# Fitting a nanobody to a thioredoxin-like protein

The nanobody covers a patch of beta strands, with neighboring helix and loop residues, on a thioredoxin-like fold domain-containing protein from Ignavibacterium. All structures and outcomes here come from computation, not measurement.

Target: MDLTLIVKDNCDACLRVEKALIKLADKRKEIILTVVNIKDLPQPKTQICPALFVNQELYSYGDFNEDKLIAYLQKQYDNGACKNAVYKSN

Starting nanobody: QVQLQESGGGLVQPGGSLRLSCTASESIDYALLMGWYRQISGKERELVARIYLGTGSTDYSDSVKGRFTITRDNTKNTVYLQMNSLKRGDTAVYYCNALWYVKNRYEFIWGQGTQVTVSS

Modelled complex:
């Protein structure tokens, strides 16, 4: 399961969420966490942060309920064999 | 709507090489991440290689480290995957993927995939 978190500098919610997700990924080895900071782009972009993606689909903005996320991830894990569409087109 | 077009797949012998290309229909300055996933028949898609377009940093899955190299050419809006020392276990559909800025937020965009077959 791939978790992707978009963050920015000077963002307390980003720090809280990142810390919580690192702890979760340490407990569950099937989780791959990727953190990307928007400061690294050459042009600033407007983006609500933090933004969390689960398996390349938007899950939440801002702080989130950890228990709800864990339940959602367990459901995705249990259903993983047949969940994949070849692609979600635009 | 931005689109990603993969090319360069095909049939190759074990030990051979291929280079995959992923060309975006718009400037890759709008992307945070670009990379390659693969789907082995009957399995979930898995990360192969990823480039962080802001920093130039790269990530590789353990199964491809030392054999595959991801690079980019911003002037062509293209990301490449050089695949060397190919093994039968590398047989899969390879998908380009990007975390792309669309309107006012980042979204994941996928290509259609290109088949790589490693067979003697």
């Amino acid at each position: 399961m791939d978790l992707t978190l978009i963050v920015k500098d000077n963002c307390d919610a980003c720090l809280r969420v990142e810390k919580a997700l690192i702890k979760l990924a340490d407990k569950r080895k099937e989780i791959i966490l990727t953190v990307v900071n928007i400061k690294d782009l050459p042009q600033p972009k407007t983006q609500i942060c933090p933004a969390l993606f689960v398996n390349q689909e938007l899950y939440s903005y801002g702080d989130f309920n950890e228990d709800k996320l864990i339940a959602y991830l367990q459901k995705q894990y249990d259903n993983g064999a047949c969940k994949n569409a070849v692609y979600k087109s635009n | 709507q931005v689109q990603l077009q993969e090319s360069g797949g095909g049939l190759v012998q074990p030990g051979g090489s291929l280079r995959l290309s992923c060309t975006a229909s718009e400037s890759i300055d709008y992307a945070l991440l670009m990379g390659w996933y693969r789907q082995i028949s009957g399995k979930e898609r898995e990360l192969v290689a990823r480039i962080y377009l802001g920093t130039g940093s790269t990530d590789y899955s353990d199964s491809v480290k030392g054999r595959f190299t991801i690079t980019r050419d911003n002037t062509k809006n293209t990301v490449y995957l050089q695949m060397n020392s190919l093994k039968r276990g590398d047989t899969a559909v390879y998908y380009c993927n990007a975390l792309w800025y669309v309107k006012n937020r980042y979204e994941f965009i996928w290509g259609q995939g290109t088949q790589v077959t490693v067979s003697s």

Numbering runs sequentially along each chain, without an antibody scheme. Every substitution is in the nanobody, and each step is compared with the current lead, the best design so far.

## Step 1: serine in place of Tyr106, tyrosine in place of Phe108

Q: What follows from changing two CDR3 aromatics?

A: The pair is predicted to diminish binding greatly. Tyr106 ordinarily lies against target Ile6, Leu41 and Gln47, and Phe108 against target Thr4, Phe53 and Gln56. The variant cannot be placed reliably, so lost hydrophobic cover is only a plausible cause.

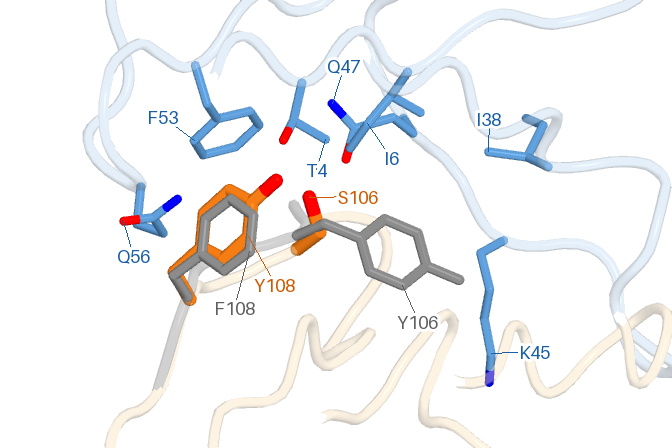
Ser106 and Tyr108 are overlaid on the earlier pose near target Ile6, Gln47 and Phe53, with old side chains gray, new ones orange and target residues blue. Dashes in these pictures mark polar contacts in a single prediction; only those that persist from model to model count as bonds in the text.

## Step 2: lysine in place of Tyr52, tyrosine in place of Gly54

Q: How does this CDR2 pair fare?

A: It is computed to be favorable and joins the current lead. Lys52 keeps the contact with target Val36 and trades packing against Thr34 for a hydrogen bond to the Val35 backbone. Tyr54 covers target Asp40, Leu41 and Pro42, a stretch glycine scarcely reaches. Elsewhere, binder Leu33 meets target Thr34, and binder Tyr37 gains a hydrogen bond to target Asp2. Either substitution could be responsible.

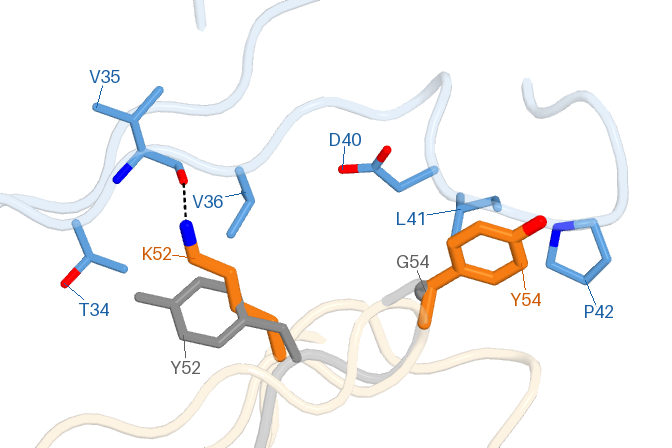
Lys52 and Tyr54 appear with target Val35, Val36, Asp40, Leu41 and Pro42.

## Step 3: arginine in place of Leu33, glutamine in place of Leu99

Q: What if two leucines become polar?

A: The result is computed to be strongly unfavorable, with no dependable pose. In the current lead, CDR1's Leu33 touches target Thr34, while CDR3's Leu99 rests on target Ile6 and Phe53. Those last two offer no side-chain hydrogen bonds, so they may suit glutamine poorly.

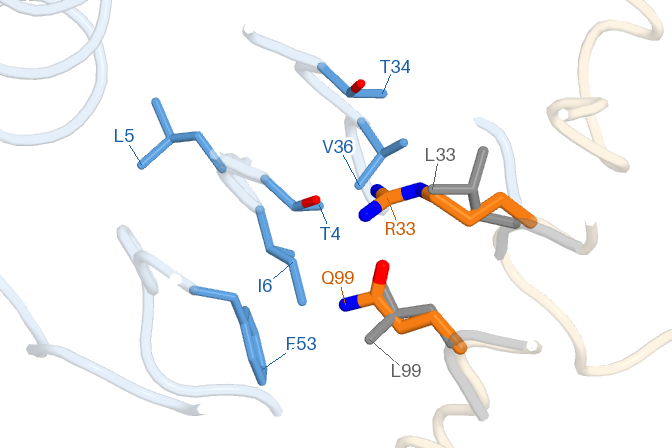
Arg33 and Gln99 are superimposed on the earlier pose beside target Ile6, Thr34 and Phe53.

## Step 4: phenylalanine in place of Tyr106

Q: What does removing one hydroxyl do?

A: It is predicted to boost binding, and Phe106 is carried forward. The residue still contacts target Ile6, Leu41 and Gln47, and its backbone still hydrogen-bonds to Gln47; only the Lys45 contact goes. A purely nonpolar ring probably costs less to bury against isoleucine and leucine.

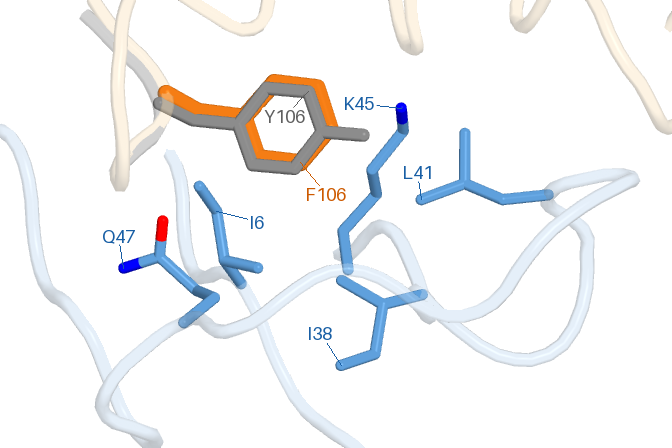
Phenylalanine replaces Tyr106 among target Ile6, Leu41, Lys45 and Gln47.

## Step 5: arginine in place of Tyr101, tryptophan in place of Phe106, leucine in place of Phe108

Q: How does CDR3 respond to three substitutions?

A: Together they are predicted to diminish binding sharply. Tyr101 normally lies along target Lys45 and Thr46, hydrogen-bonding to the latter's backbone, while the phenylalanines cover target Ile6 and Phe53. Three fitted rings change at once and no trustworthy complex emerges, so the cause is unresolved.

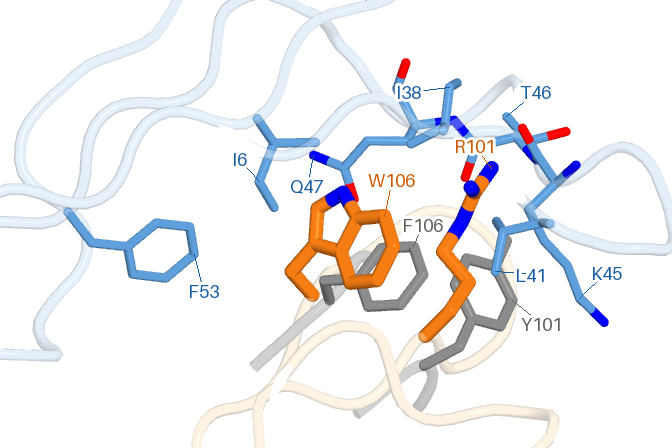
Arg101 and Trp106 are laid over the earlier pose near target Ile6, Lys45 and Thr46.

## Step 6: leucine in place of Tyr30, histidine in place of Arg50, glycine in place of Tyr54

Q: What comes of smaller residues in CDR1 and CDR2?

A: The trio is predicted to boost binding and enters the current lead. Leu30, like the tyrosine, only grazes the target. His50 keeps arginine's packing against target Thr34 but not its hydrogen bond, and Gly54 gives up tyrosine's packing, while binder Asp29 now meets target Pro42. These contacts do not readily explain the gain, though Tyr54 is evidently dispensable here.

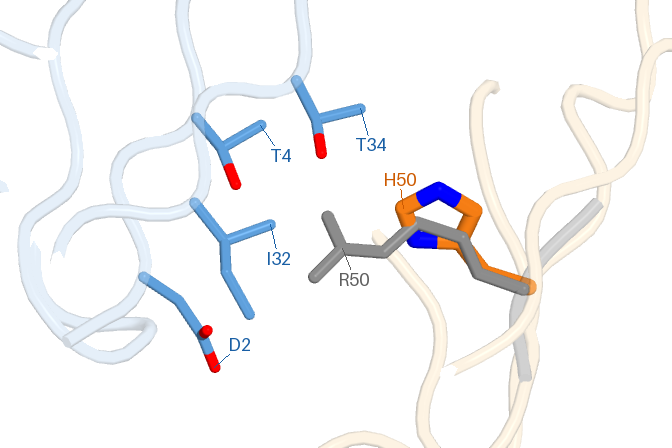
Histidine replaces Arg50 near target Asp2, Ile32 and Thr34.

## Step 7: valine in place of Leu32

Q: Does side-chain length matter at this CDR1 position?

A: Shortening it is computed to be highly unfavorable. Leucine spans target Ile6, Val36, Ile38 and Leu41, whereas valine reaches only Val36, probably leaving this hydrophobic patch underfilled. Binder Tyr37 also loses its bond to target Asp2, and binder His50 its contact with target Thr34.

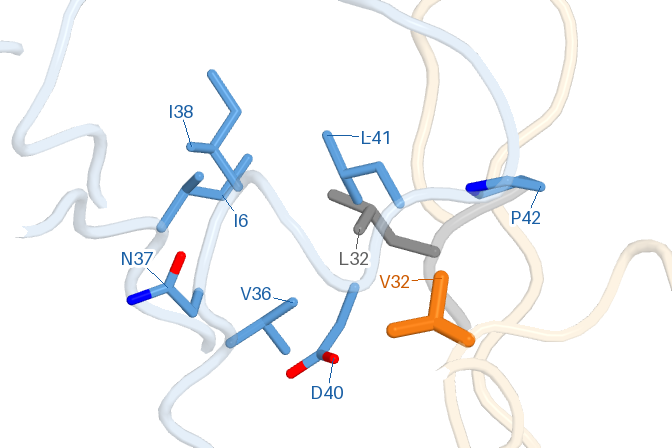
Valine replaces Leu32 beside target Ile6, Val36, Ile38 and Leu41.

## Step 8: isoleucine in place of Lys52, glutamine in place of both Tyr101 and Asn104

Q: What is their combined effect?

A: They are predicted to diminish binding. Ile52 touches target Thr34 and Val36, but its side chain cannot hydrogen-bond to Val35. Gln101 retains target Lys45 but loses Thr46, and position 104 stays peripheral. Bonds from binder Tyr37 and Phe106 to target Asp2 and Gln47 also disappear, suggesting a cumulative loss of polar anchoring.

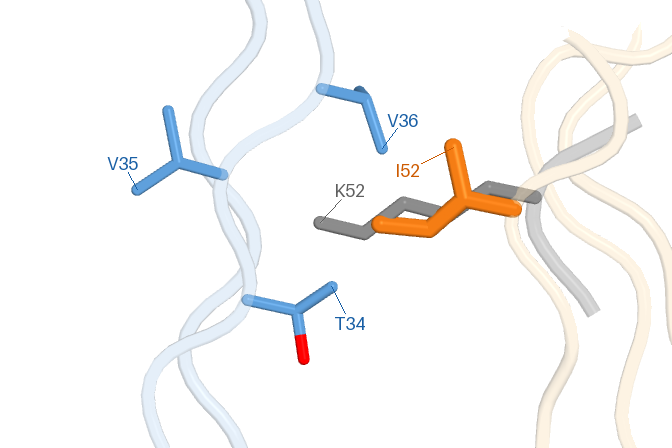
Isoleucine replaces Lys52 alongside target Thr34, Val35 and Val36.

## Step 9: phenylalanine in place of Leu32, isoleucine in place of Leu99

Q: Can other hydrophobic residues stand in for these leucines?

A: This pair is computed to be very unfavorable, and its placement is uncertain. Both leucines contact target Ile6 in the current lead. A bulkier ring or an earlier branch point may spoil that fit despite remaining nonpolar.

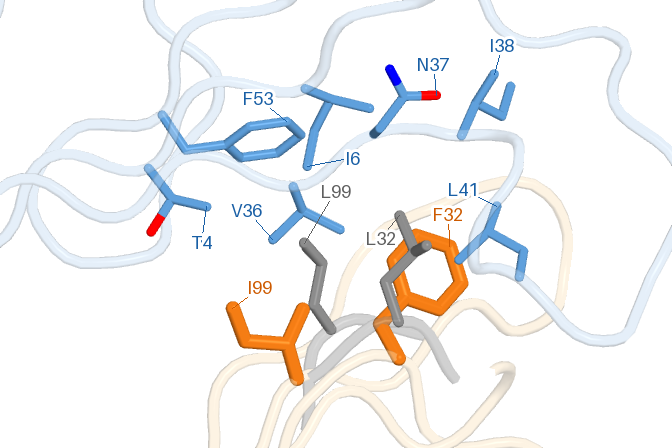
Phe32 and Ile99 are shown with target Ile6, Val36, Leu41 and Phe53.

## Step 10: tyrosine in place of Leu32

Q: How does a hydroxyl-bearing ring fare here?

A: It is predicted to diminish binding substantially. Tyrosine keeps target Val36 and Leu41, adds Asn37 and Asp40, and hydrogen-bonds to the Asn37 backbone, but abandons Ile6 and Ile38. The polar gains apparently cannot repay the lost hydrophobic packing.

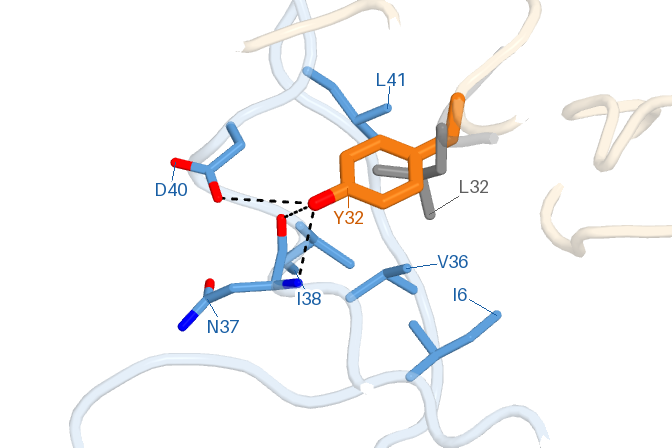
Tyrosine replaces Leu32 near target Ile6, Asn37, Ile38 and Asp40.

## Step 11: aspartate in place of Tyr101, serine in place of Phe106

Q: What do small polar residues do in CDR3?

A: These two are computed to be strongly unfavorable. Asp101 keeps only target Lys45. Ser106 adds a hydrogen bond to target Gln47 but forfeits the ring's packing, and binder Leu32 loses target Ile38. Again, an extra bond seems a poor exchange for buried surface.

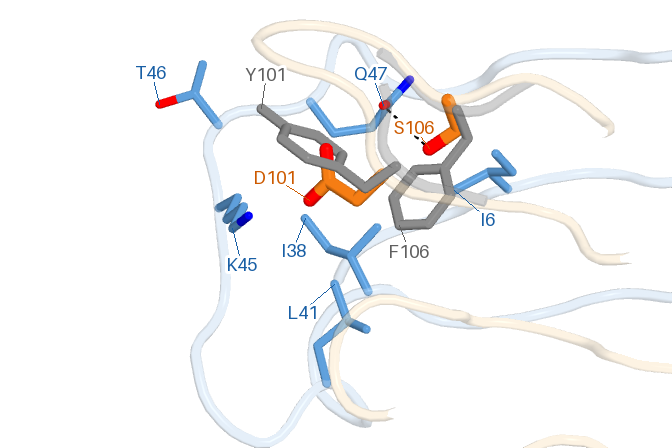
Asp101 and Ser106 appear with target Ile6, Lys45, Thr46 and Gln47.

## Step 12: lysine in place of Arg105

Q: What happens when one positive residue replaces another?

A: Predicted binding is essentially unchanged, and the current lead keeps Arg105. Both side chains merely brush target Gln47 and Tyr61, so little appears to be at stake.

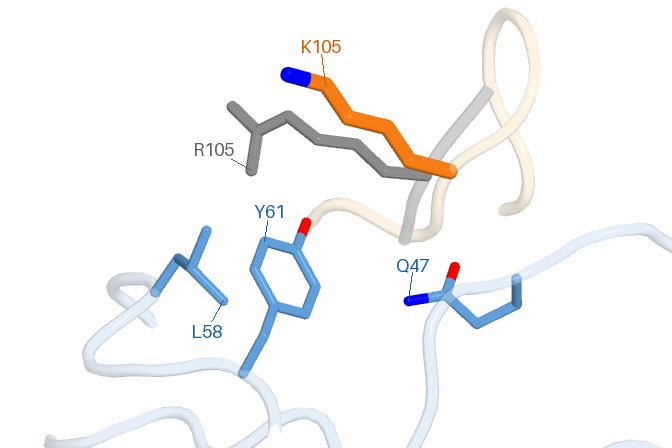
Lysine replaces Arg105 near target Gln47 and Tyr61.

## Step 13: phenylalanine in place of Leu30, arginine in place of Asn104

Q: What about larger residues at the rim?

A: The pair is predicted to diminish binding severely, leaving no credible pose. Leu30 only skims target Leu41 and Lys45, as Asn104 does target Thr46 and Gln47. Such light contacts do not explain the loss.

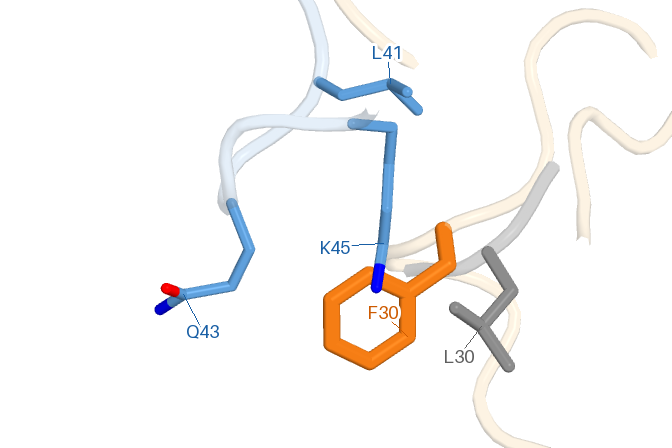
Phe30 is overlaid on the earlier pose by target Leu41, Gln43 and Lys45.

## Step 14: tyrosine in place of Leu33, glutamine in place of Leu99

Q: How does Gln99 fare with a different partner?

A: This combination is computed to be highly unfavorable and cannot be positioned reliably. The leucines' contacts with target Thr34, Ile6 and Phe53 are again at risk. Gln99, shared with step 3, is a suspect, but neither step isolates it.

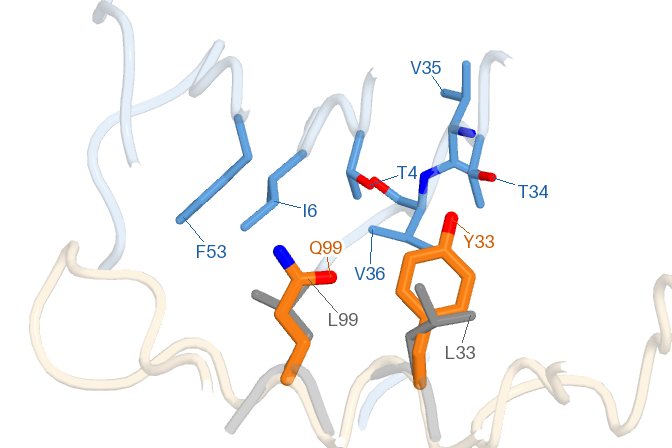
Tyr33 and Gln99 are superimposed on the earlier pose near target Ile6, Thr34 and Phe53.

## Step 15: arginine in place of Phe108

Q: What does a positive charge do here?

A: It is predicted to diminish binding greatly. The nanobody adopts another pose, in which Arg108 forms a salt bridge with target Asp2 and a hydrogen bond to Thr34. Phenylalanine's packing against target Thr4, Phe53 and Gln56 is gone, and is probably worth more.

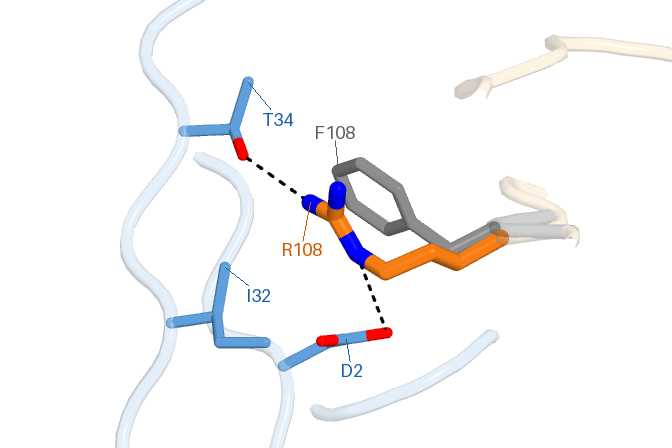
Arg108 appears with target Asp2, Ile32 and Thr34, with the old binder laid onto the new pose.

## Step 16: methionine in place of Leu32, glutamine in place of Tyr101, glutamate in place of Arg105

Q: How do these flexible side chains fare?

A: The set is computed to be very unfavorable. Met32 preserves leucine's contacts and adds target Asn37, while Glu105 stays marginal. Gln101 loses target Thr46, and binder Phe106 loses its backbone bond to target Gln47. The echo of step 8 points toward position 101, although methionine or the charge reversal may contribute.

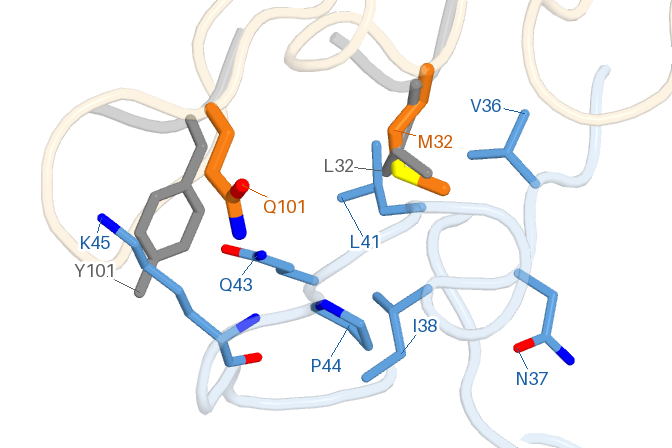
Met32 and Gln101 are shown with target Val36, Asn37, Leu41 and Lys45.

## Step 17: tyrosine in place of Thr55

Q: What does a ring do at this CDR2 position?

A: It is computed to be about neutral, so Thr55 stays. Either residue hardly reaches target Asp40. Binder Leu32 loses its contact with target Ile6, without evident cost.

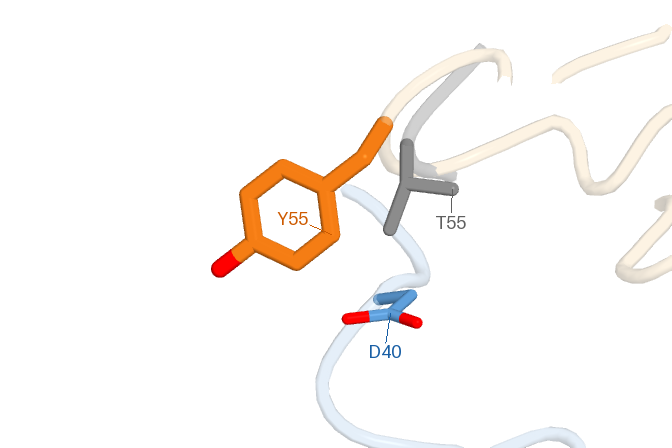
Tyrosine replaces Thr55 near target Asp40.

## Step 18: tyrosine in place of Leu99, arginine in place of Phe108

Q: What if two neighbors of target Phe53 change together?

A: These substitutions are predicted to diminish binding steeply, and no reliable pose results. Both original side chains give target Phe53 nonpolar cover. Arg108 is already damaging alone in step 15, so tyrosine's share is unknown.

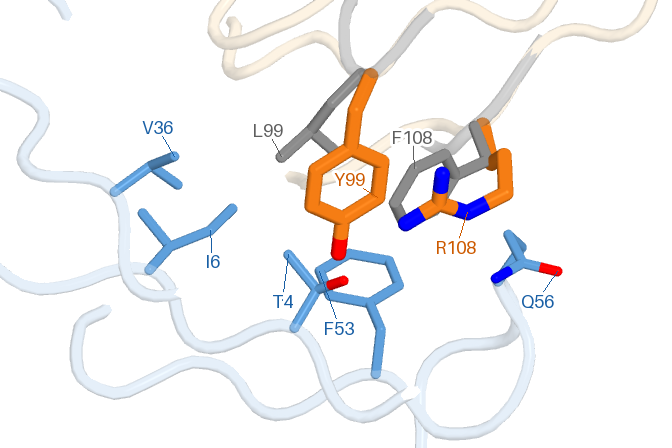
Tyr99 and Arg108 are laid over the earlier pose beside target Ile6, Phe53 and Gln56.

## The resulting design and the target's preferences

The best design is the current lead from step 6, with predicted binding far above the start. It carries Leu30, His50, Lys52 and Phe106, with position 54 back to glycine.

Final nanobody: QVQLQESGGGLVQPGGSLRLSCTASESIDLALLMGWYRQISGKERELVAHIKLGTGSTDYSDSVKGRFTITRDNTKNTVYLQMNSLKRGDTAVYYCNALWYVKNRFEFIWGQGTQVTVSS

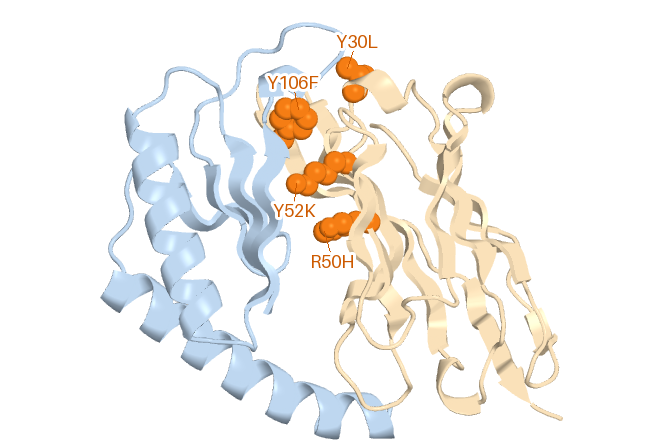
The final complex shows the target in pale blue and the binder in pale orange, with side chains that differ from the start as orange spheres.

The predictions favor closely fitted nonpolar side chains over target Ile6, Val36, Ile38, Leu41 and Phe53. On the binder, single substitutions support leucine over valine or tyrosine at 32, phenylalanine over tyrosine at 106, and phenylalanine over arginine at 108. Leucines at 33 and 99 also look worth keeping, though that evidence comes from combined substitutions.

Around this core, the favored designs hydrogen-bond to the target backbone, through binder Lys52 to Val35 and binder Tyr101 to Thr46, while the Phe106 backbone bonds to target Gln47. Binder positions 55 and 105 tolerate tyrosine and lysine, respectively, without gain. The predictions argue against enlarging rim positions 30 and 104 together, reshaping the core leucines, or giving up hydrophobic packing for a new hydrogen bond or salt bridge.